Q: The starting design is an antibody Fv against a Rieske domain-containing protein.

Target: MVNSNSNIYKGYNQAKPVGYDKEISHTNFGTPGGEYLRRYWHPVALTSEVSTTPLQIKILGEDLVIFKTTKNKIGLVHKNCPHRRASLVYGKCETNGIRCCYHGWLFSPDGEILETPGEDPDSKQAEQVRKKFKLGAYPIKEFNGIVFAYMGPPEKIPHFLIMMRMKFQIL

Starting Fv: VH: EVQLQQSGAELVRPGASVKLSCTASGFSVSDYNIHWVKQRPEQGLEWIGRISITIDDTEYDPSFQGKATITADTSSNTAYLELSSLTSEDTAVYYCTRSKLFGLGPFDYWGQGTSVTVSS VL: DIQMTQSPASLSASVGETVTITCRASGNVYKKLAWYQQKQGKSPQLLVYNADDLADGVPSRFSGSGSGTQYSLKINSLQPEDFGSYYCQHNLDSDPITFGGGTKLEVK

How does it sit?

A: Every structure and outcome here is computed, and none has been tested experimentally. Numbering runs sequentially along each chain, and residues without VH or VL belong to the target.

VH Thr54 packs against Ile157 and His159 and makes a backbone hydrogen bond with Phe160, while VH Ile55 rests on Trp41. VL Tyr30 lies across Asn96, Leu114 and Glu115, with charged pairs nearby. This design is the first parent sequence.

Q: Trial 1 makes two mutations, VH Leu101 to Phe and VL Tyr30 to Asn. What happens?

A: The pair is predicted to be severely damaging. No reliable pose emerges. VH Leu101 has no stable contact in the parent, whereas VL Tyr30 packs broadly and hydrogen-bonds to Glu115. Losing that ring is a plausible cause, though the mutations are not separated.

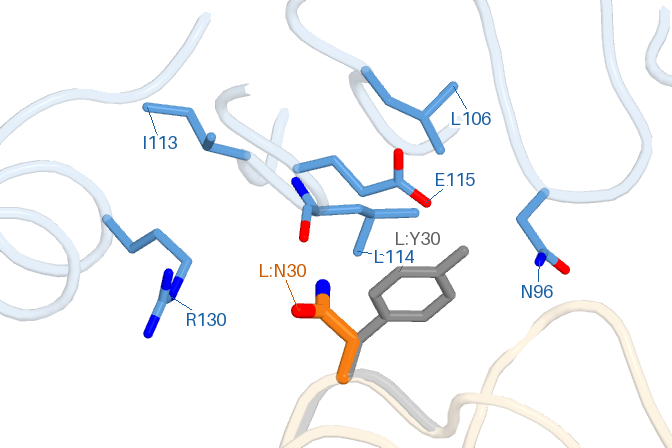
VL Tyr30 to Asn, overlaid on the parent pose near Asn96, Leu114 and Glu115, with the old side chain gray, the new orange and target residues blue. Dashes in these pictures mark polar contacts in a single prediction; the discussion ignores those that don't recur across predictions.

Q: What about VH Asp31 to Arg in trial 2?

A: It is expected to help. The aspartate has no lasting contact, while the longer arginine hydrogen-bonds to the backbone of Ile157, which probably explains the gain. This becomes the parent sequence.

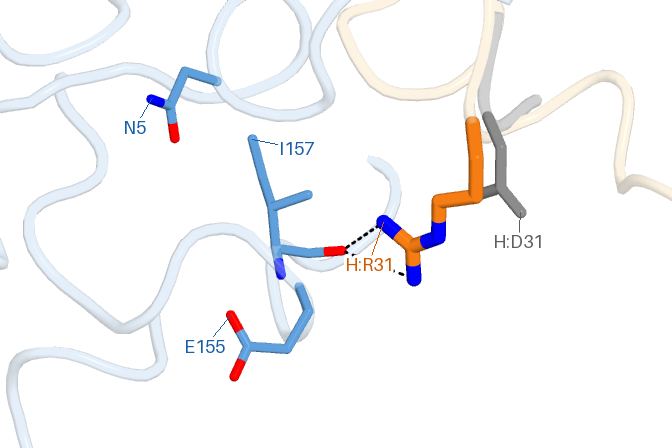
VH Asp31 to Arg, near Glu155 and Ile157.

Q: Trial 3 pairs VH Thr54 to Gly with VL Lys32 to Phe.

A: These are expected to hurt badly. VH Gly54 only grazes Pro158 and His159, losing the Ile157 packing and Phe160 backbone bond, perhaps because glycine loosens the loop. VL Phe32 packs on Glu112 and Leu114 but cannot replace the lysine's salt bridge to Glu112. Either loss could matter.

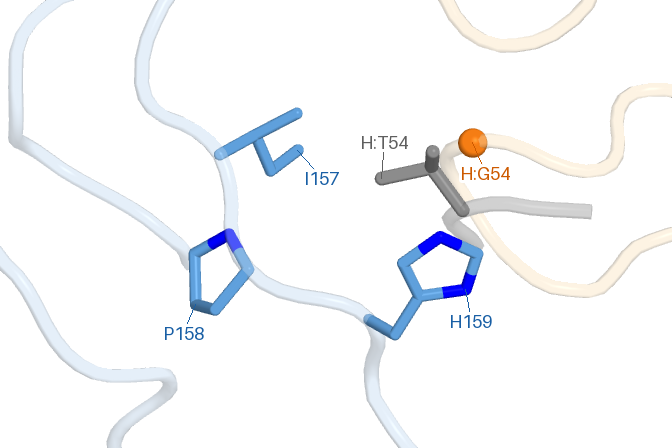
VH Thr54 to Gly, beside Ile157, Pro158 and His159.

Q: And trial 4, VL Lys31 to His with VL Asp52 to Asn?

A: The combination is predicted to be advantageous. In the parent, VL Lys31 sits near Arg130 and VL Asp52 near Glu127, each facing its own charge. The histidine now packs against and hydrogen-bonds to Arg130, and the asparagine hydrogen-bonds to Glu127. Replacing repulsion with polar pairing is the likely benefit, and both join the parent sequence.

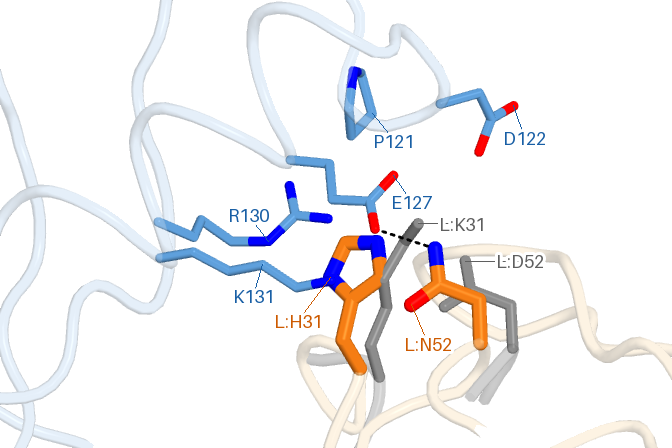
VL Lys31 to His and VL Asp52 to Asn, with Glu127 and Arg130.

Q: Trial 5 tries VH Ser30 to Asn and VH Gly103 to Ser.

A: They are predicted to be tolerated, without gain. VH position 30, in CDR-H1, loses its hydrogen bond to His159, but VH Ile53 and VH Asp56 pick up bonds to that residue, possibly compensating. VH Ser103 just brushes Ile8. The parent stays.

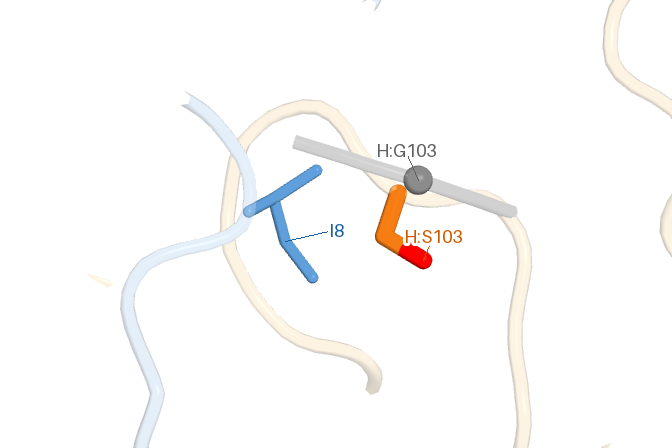
VH Gly103 to Ser, near Ile8.

Q: What does VH Gly103 to Ser do alone, in trial 6?

A: It is expected to make no real difference. The serine again skims Ile8 where glycine has no stable contact, and a new bond from VH Asp56 to the Leu161 backbone brings no evident benefit.

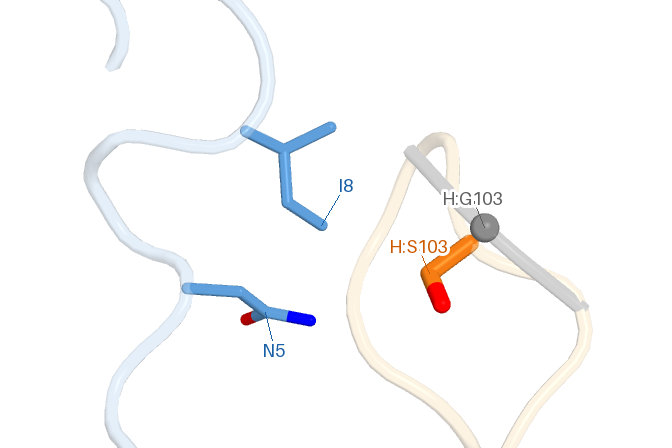
VH Gly103 to Ser, with Asn5 and Ile8.

Q: Trial 7 combines VH Ser30 to Asn with VH Ile53 to Val.

A: The predicted effect is neutral, so neither is kept. The serine's bond to His159 disappears, and both new side chains only graze that residue. The bond appears dispensable.

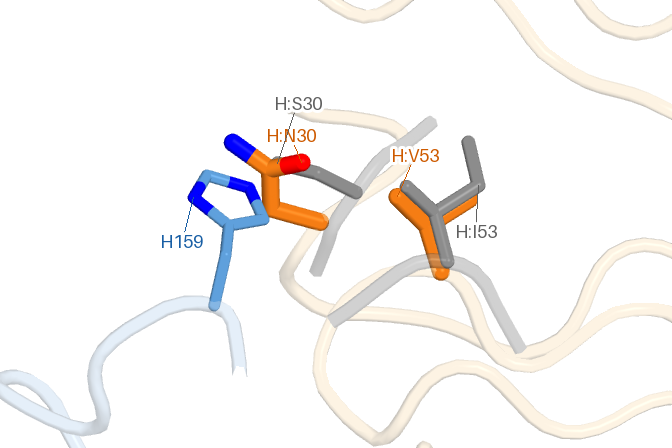
VH Ser30 to Asn and VH Ile53 to Val, beside His159.

Q: Trial 8 changes VH Ser30 to Asn, VH Thr54 to Ala, VH Ile55 to Thr and VH Leu104 to Asn.

A: Together they are expected to help, and all enter the parent sequence. VH Asn30 now bonds to the Ile157 backbone instead of His159. VH Ala54 keeps the Ile157 packing and Phe160 bond, so threonine's hydroxyl seems unnecessary. VH Thr55 retains the Trp41 contact and its backbone bond to Lys141, and adds packing on that lysine. VH position 104 has no stable contact either way. Nearby, VH Asp56 trades Lys141 and Leu161 for a bond to His159. No single mutation can take the credit.

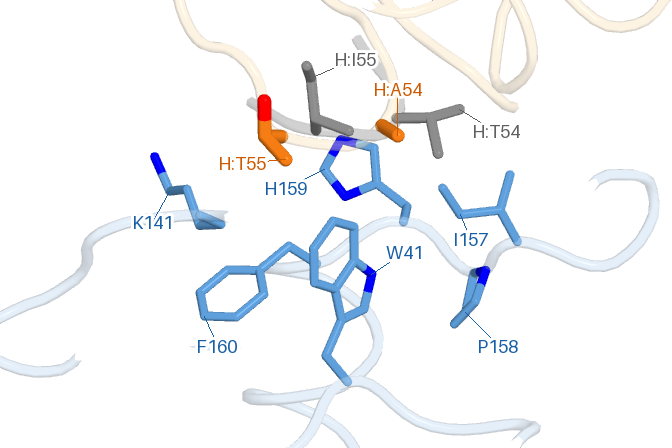
VH Thr54 to Ala and VH Ile55 to Thr, among Trp41, Lys141, Ile157 and Phe160.

Q: How do VH Asn30 to Thr and VH Leu101 to Ser fare in trial 9?

A: They are predicted to be tolerated but not advantageous, leaving the parent unchanged. Threonine preserves the bond to the Ile157 backbone and packs there too, while VH position 101 gives up only a faint touch on Ile157.

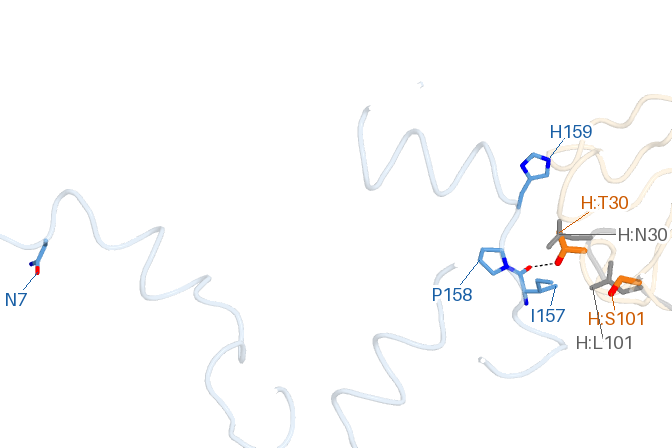
VH Asn30 to Thr and VH Leu101 to Ser, near Ile157 and His159.

Q: Trial 10 makes VH Ser52 to Asn and VH Ile53 to Val.

A: This pair is predicted to be advantageous and is carried forward. The contacts hardly explain why. VH position 52 has no stable target contact before or after, and VH position 53 keeps its backbone bond to His159. VH Phe102 gains packing on Ala137, so the effect may be indirect, through loop shape.

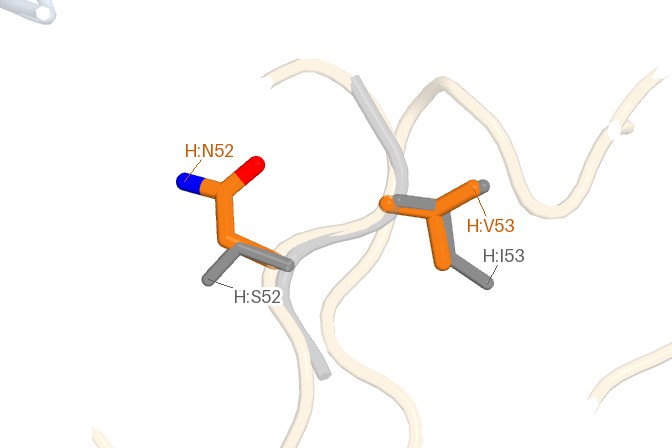
VH Ser52 to Asn and VH Ile53 to Val, with no target residue close enough to show.

Q: Trial 11 brings VH Ala54 to Tyr, VH Lys100 to His, VH Tyr109 to Trp and VL Lys32 to Tyr.

A: Heavy damage is predicted, despite added packing. VH Tyr54 keeps alanine's contacts and reaches Trp41, VH His100 gains Ser4 and Asn7, and VH position 109 still makes no stable contact. However, VL Tyr32 exchanges the Glu112 salt bridge for packing on Leu114, and VH Asn30 loses its hold on Ile157 and His159. As in trial 3, VH position 54 and VL Lys32 change together, so blame cannot be assigned.

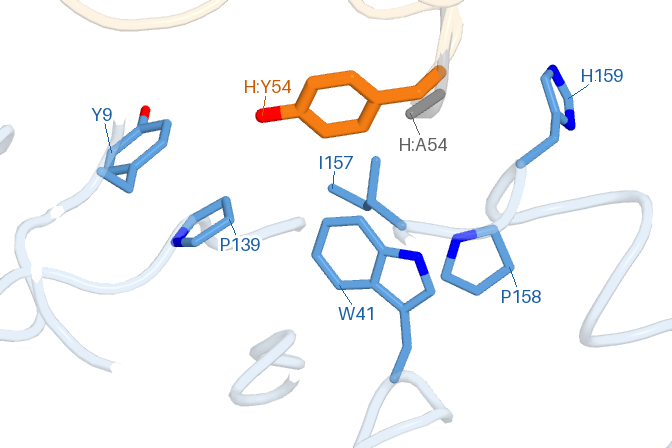
VH Ala54 to Tyr, near Trp41 and Ile157.

Q: What of trial 12, VH Thr55 to Gln and VH Asp56 to His?

A: They are expected to hurt considerably. Glutamine stays on Trp41 and adds a bond to the Ile140 backbone, but stops packing on Lys141. Histidine swaps the aspartate's His159 bond for a backbone bond to Lys141. These exchanges scarcely explain so large a drop, though extra bulk or the lost negative charge near Lys141 may contribute.

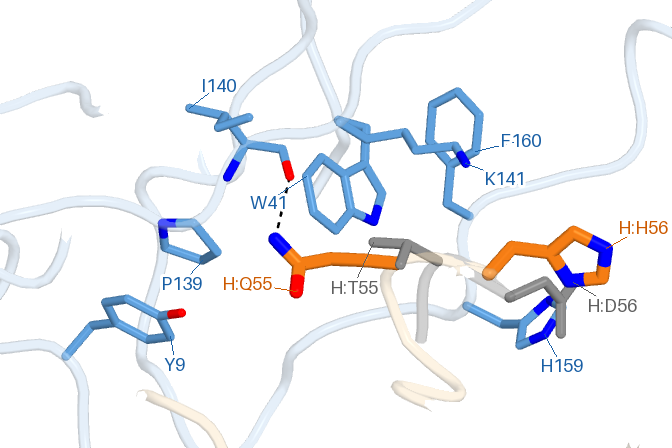
VH Thr55 to Gln and VH Asp56 to His, among Trp41, Ile140, Lys141 and His159.

Q: Trial 13 tests VH Tyr109 to Pro and VL Asp95 to Glu.

A: Little change is predicted, and the parent stands. VH position 109 makes no stable contact with either side chain, and glutamate preserves the salt bridge to Lys71. VH Glu59 loses its bridge to Lys73 at no apparent cost.

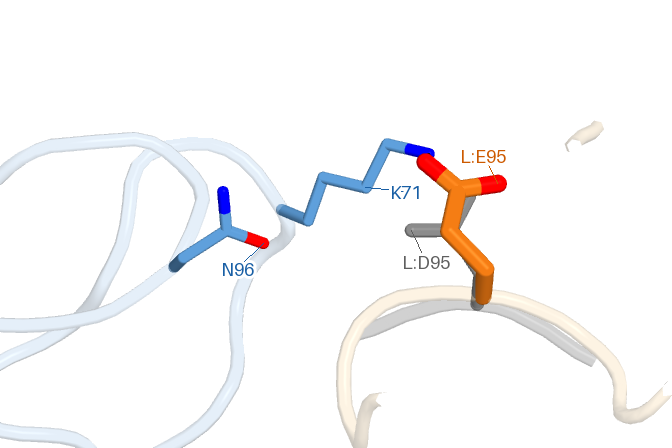
VL Asp95 to Glu, with Lys71 and Asn96.

Q: And VH Arg31 to Val with VH Phe102 to Tyr, in trial 14?

A: They are expected neither to help nor to hurt. The arginine, which now bonds to the Glu155 backbone, gives way to valine packing on Glu155 and Ile157. VH Phe102 lies against Asp110, Ala137, Tyr138 and Pro139, whereas tyrosine merely grazes Asp110. The contacts do not explain why that loss costs so little.

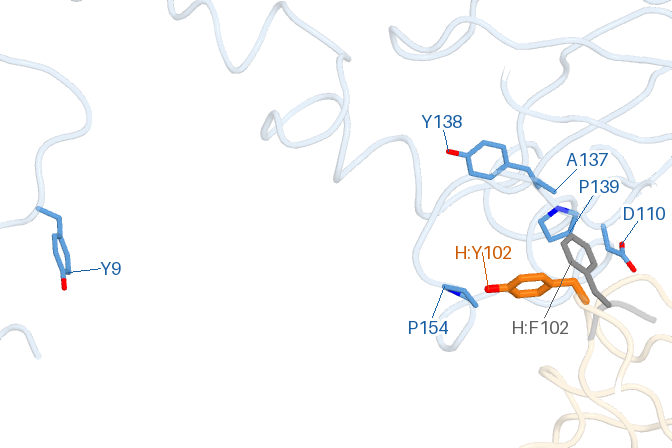
VH Phe102 to Tyr, near Asp110, Ala137, Tyr138 and Pro139.

Q: Trial 15 has VH Asn30 to Gly and VH Leu101 to Thr.

A: This is predicted to be tolerated, with no advantage. Glycine gives up the Ile157 bond and His159 packing, suggesting that neither is essential. VH position 101 shifts its faint contact from Ile157 to Tyr9.

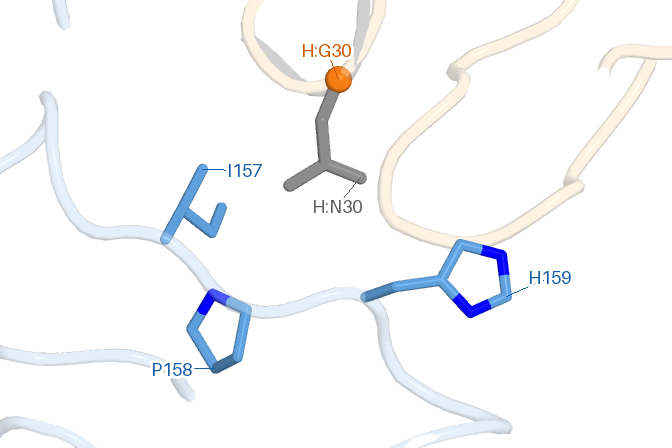
VH Asn30 to Gly, beside Ile157 and His159.

Q: What follows from VH Arg31 to Ser and VL Asp95 to Ser in trial 16?

A: The expected outcome matches the parent. VH Ser31 loses the Glu155 bond and only brushes that loop. VL Ser95 drops the Lys71 salt bridge, although VL Ser94 gains a backbone bond to the lysine, which may compensate.

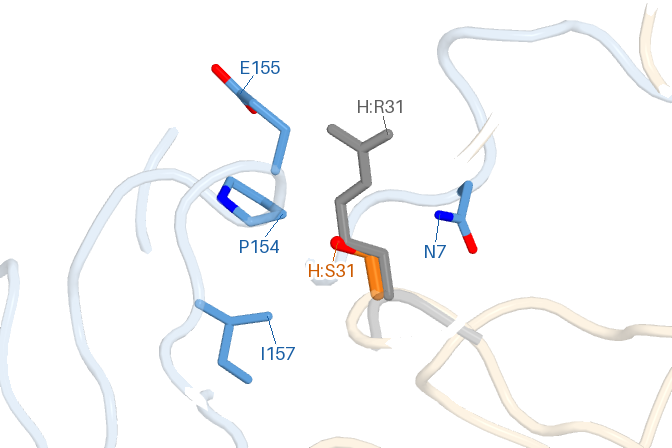
VH Arg31 to Ser, near Pro154, Glu155 and Ile157.

Q: Trial 17 pairs VH Arg31 to Tyr with VL Asp93 to His.

A: These too are predicted to be tolerated without improvement. Tyrosine keeps the Glu155 backbone bond and spreads over Lys156 and Ile157. Histidine removes a like-charge pairing with Asp110 and packs on Lys73 and Pro109, but VL Ser94 loses its bond to Asn96, perhaps offsetting the gains.

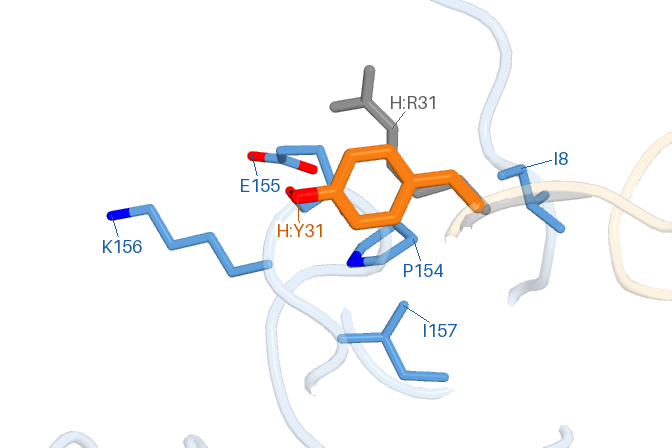
VH Arg31 to Tyr, along Glu155, Lys156 and Ile157.

Q: Which design comes out best?

A: The parent sequence from trial 10, which also carries the mutations of trials 2, 4 and 8. It is predicted to be far better than the start, with a confidently modelled interface.

Final Fv: VH: EVQLQQSGAELVRPGASVKLSCTASGFSVNRYNIHWVKQRPEQGLEWIGRINVATDDTEYDPSFQGKATITADTSSNTAYLELSSLTSEDTAVYYCTRSKLFGNGPFDYWGQGTSVTVSS VL: DIQMTQSPASLSASVGETVTITCRASGNVYHKLAWYQQKQGKSPQLLVYNANDLADGVPSRFSGSGSGTQYSLKINSLQPEDFGSYYCQHNLDSDPITFGGGTKLEVK

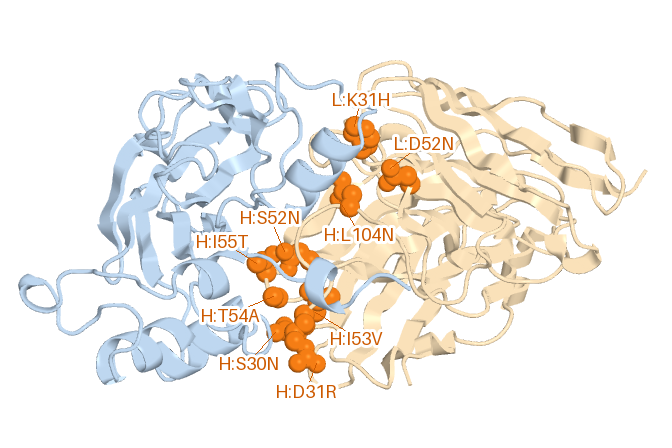
The final complex, target pale blue and binder pale orange, with side chains that differ from the start as orange spheres.

Q: What does this target want from a binder?

A: The predictions favor a compact CDR-H2 against Trp41, Lys141 and the stretch from Ile157 to Phe160, with VH Val53, VH Ala54 and VH Thr55 making backbone bonds and VH Asp56 meeting His159. In VL they favor aromatic Tyr30 over Leu114, positive Lys32 at Glu112, and polar VL His31 and VL Asn52 in place of like charges facing Arg130 and Glu127.

VH position 31 prefers arginine to aspartate, though valine, serine and tyrosine serve in later combinations. VH positions 30 and 103 and VL position 95 look permissive. The mutations to avoid, all implicated only in combination, are glycine or tyrosine at VH position 54, bulkier residues at VH positions 55 and 56, an aromatic replacing VL Lys32, and loss of the VL Tyr30 ring.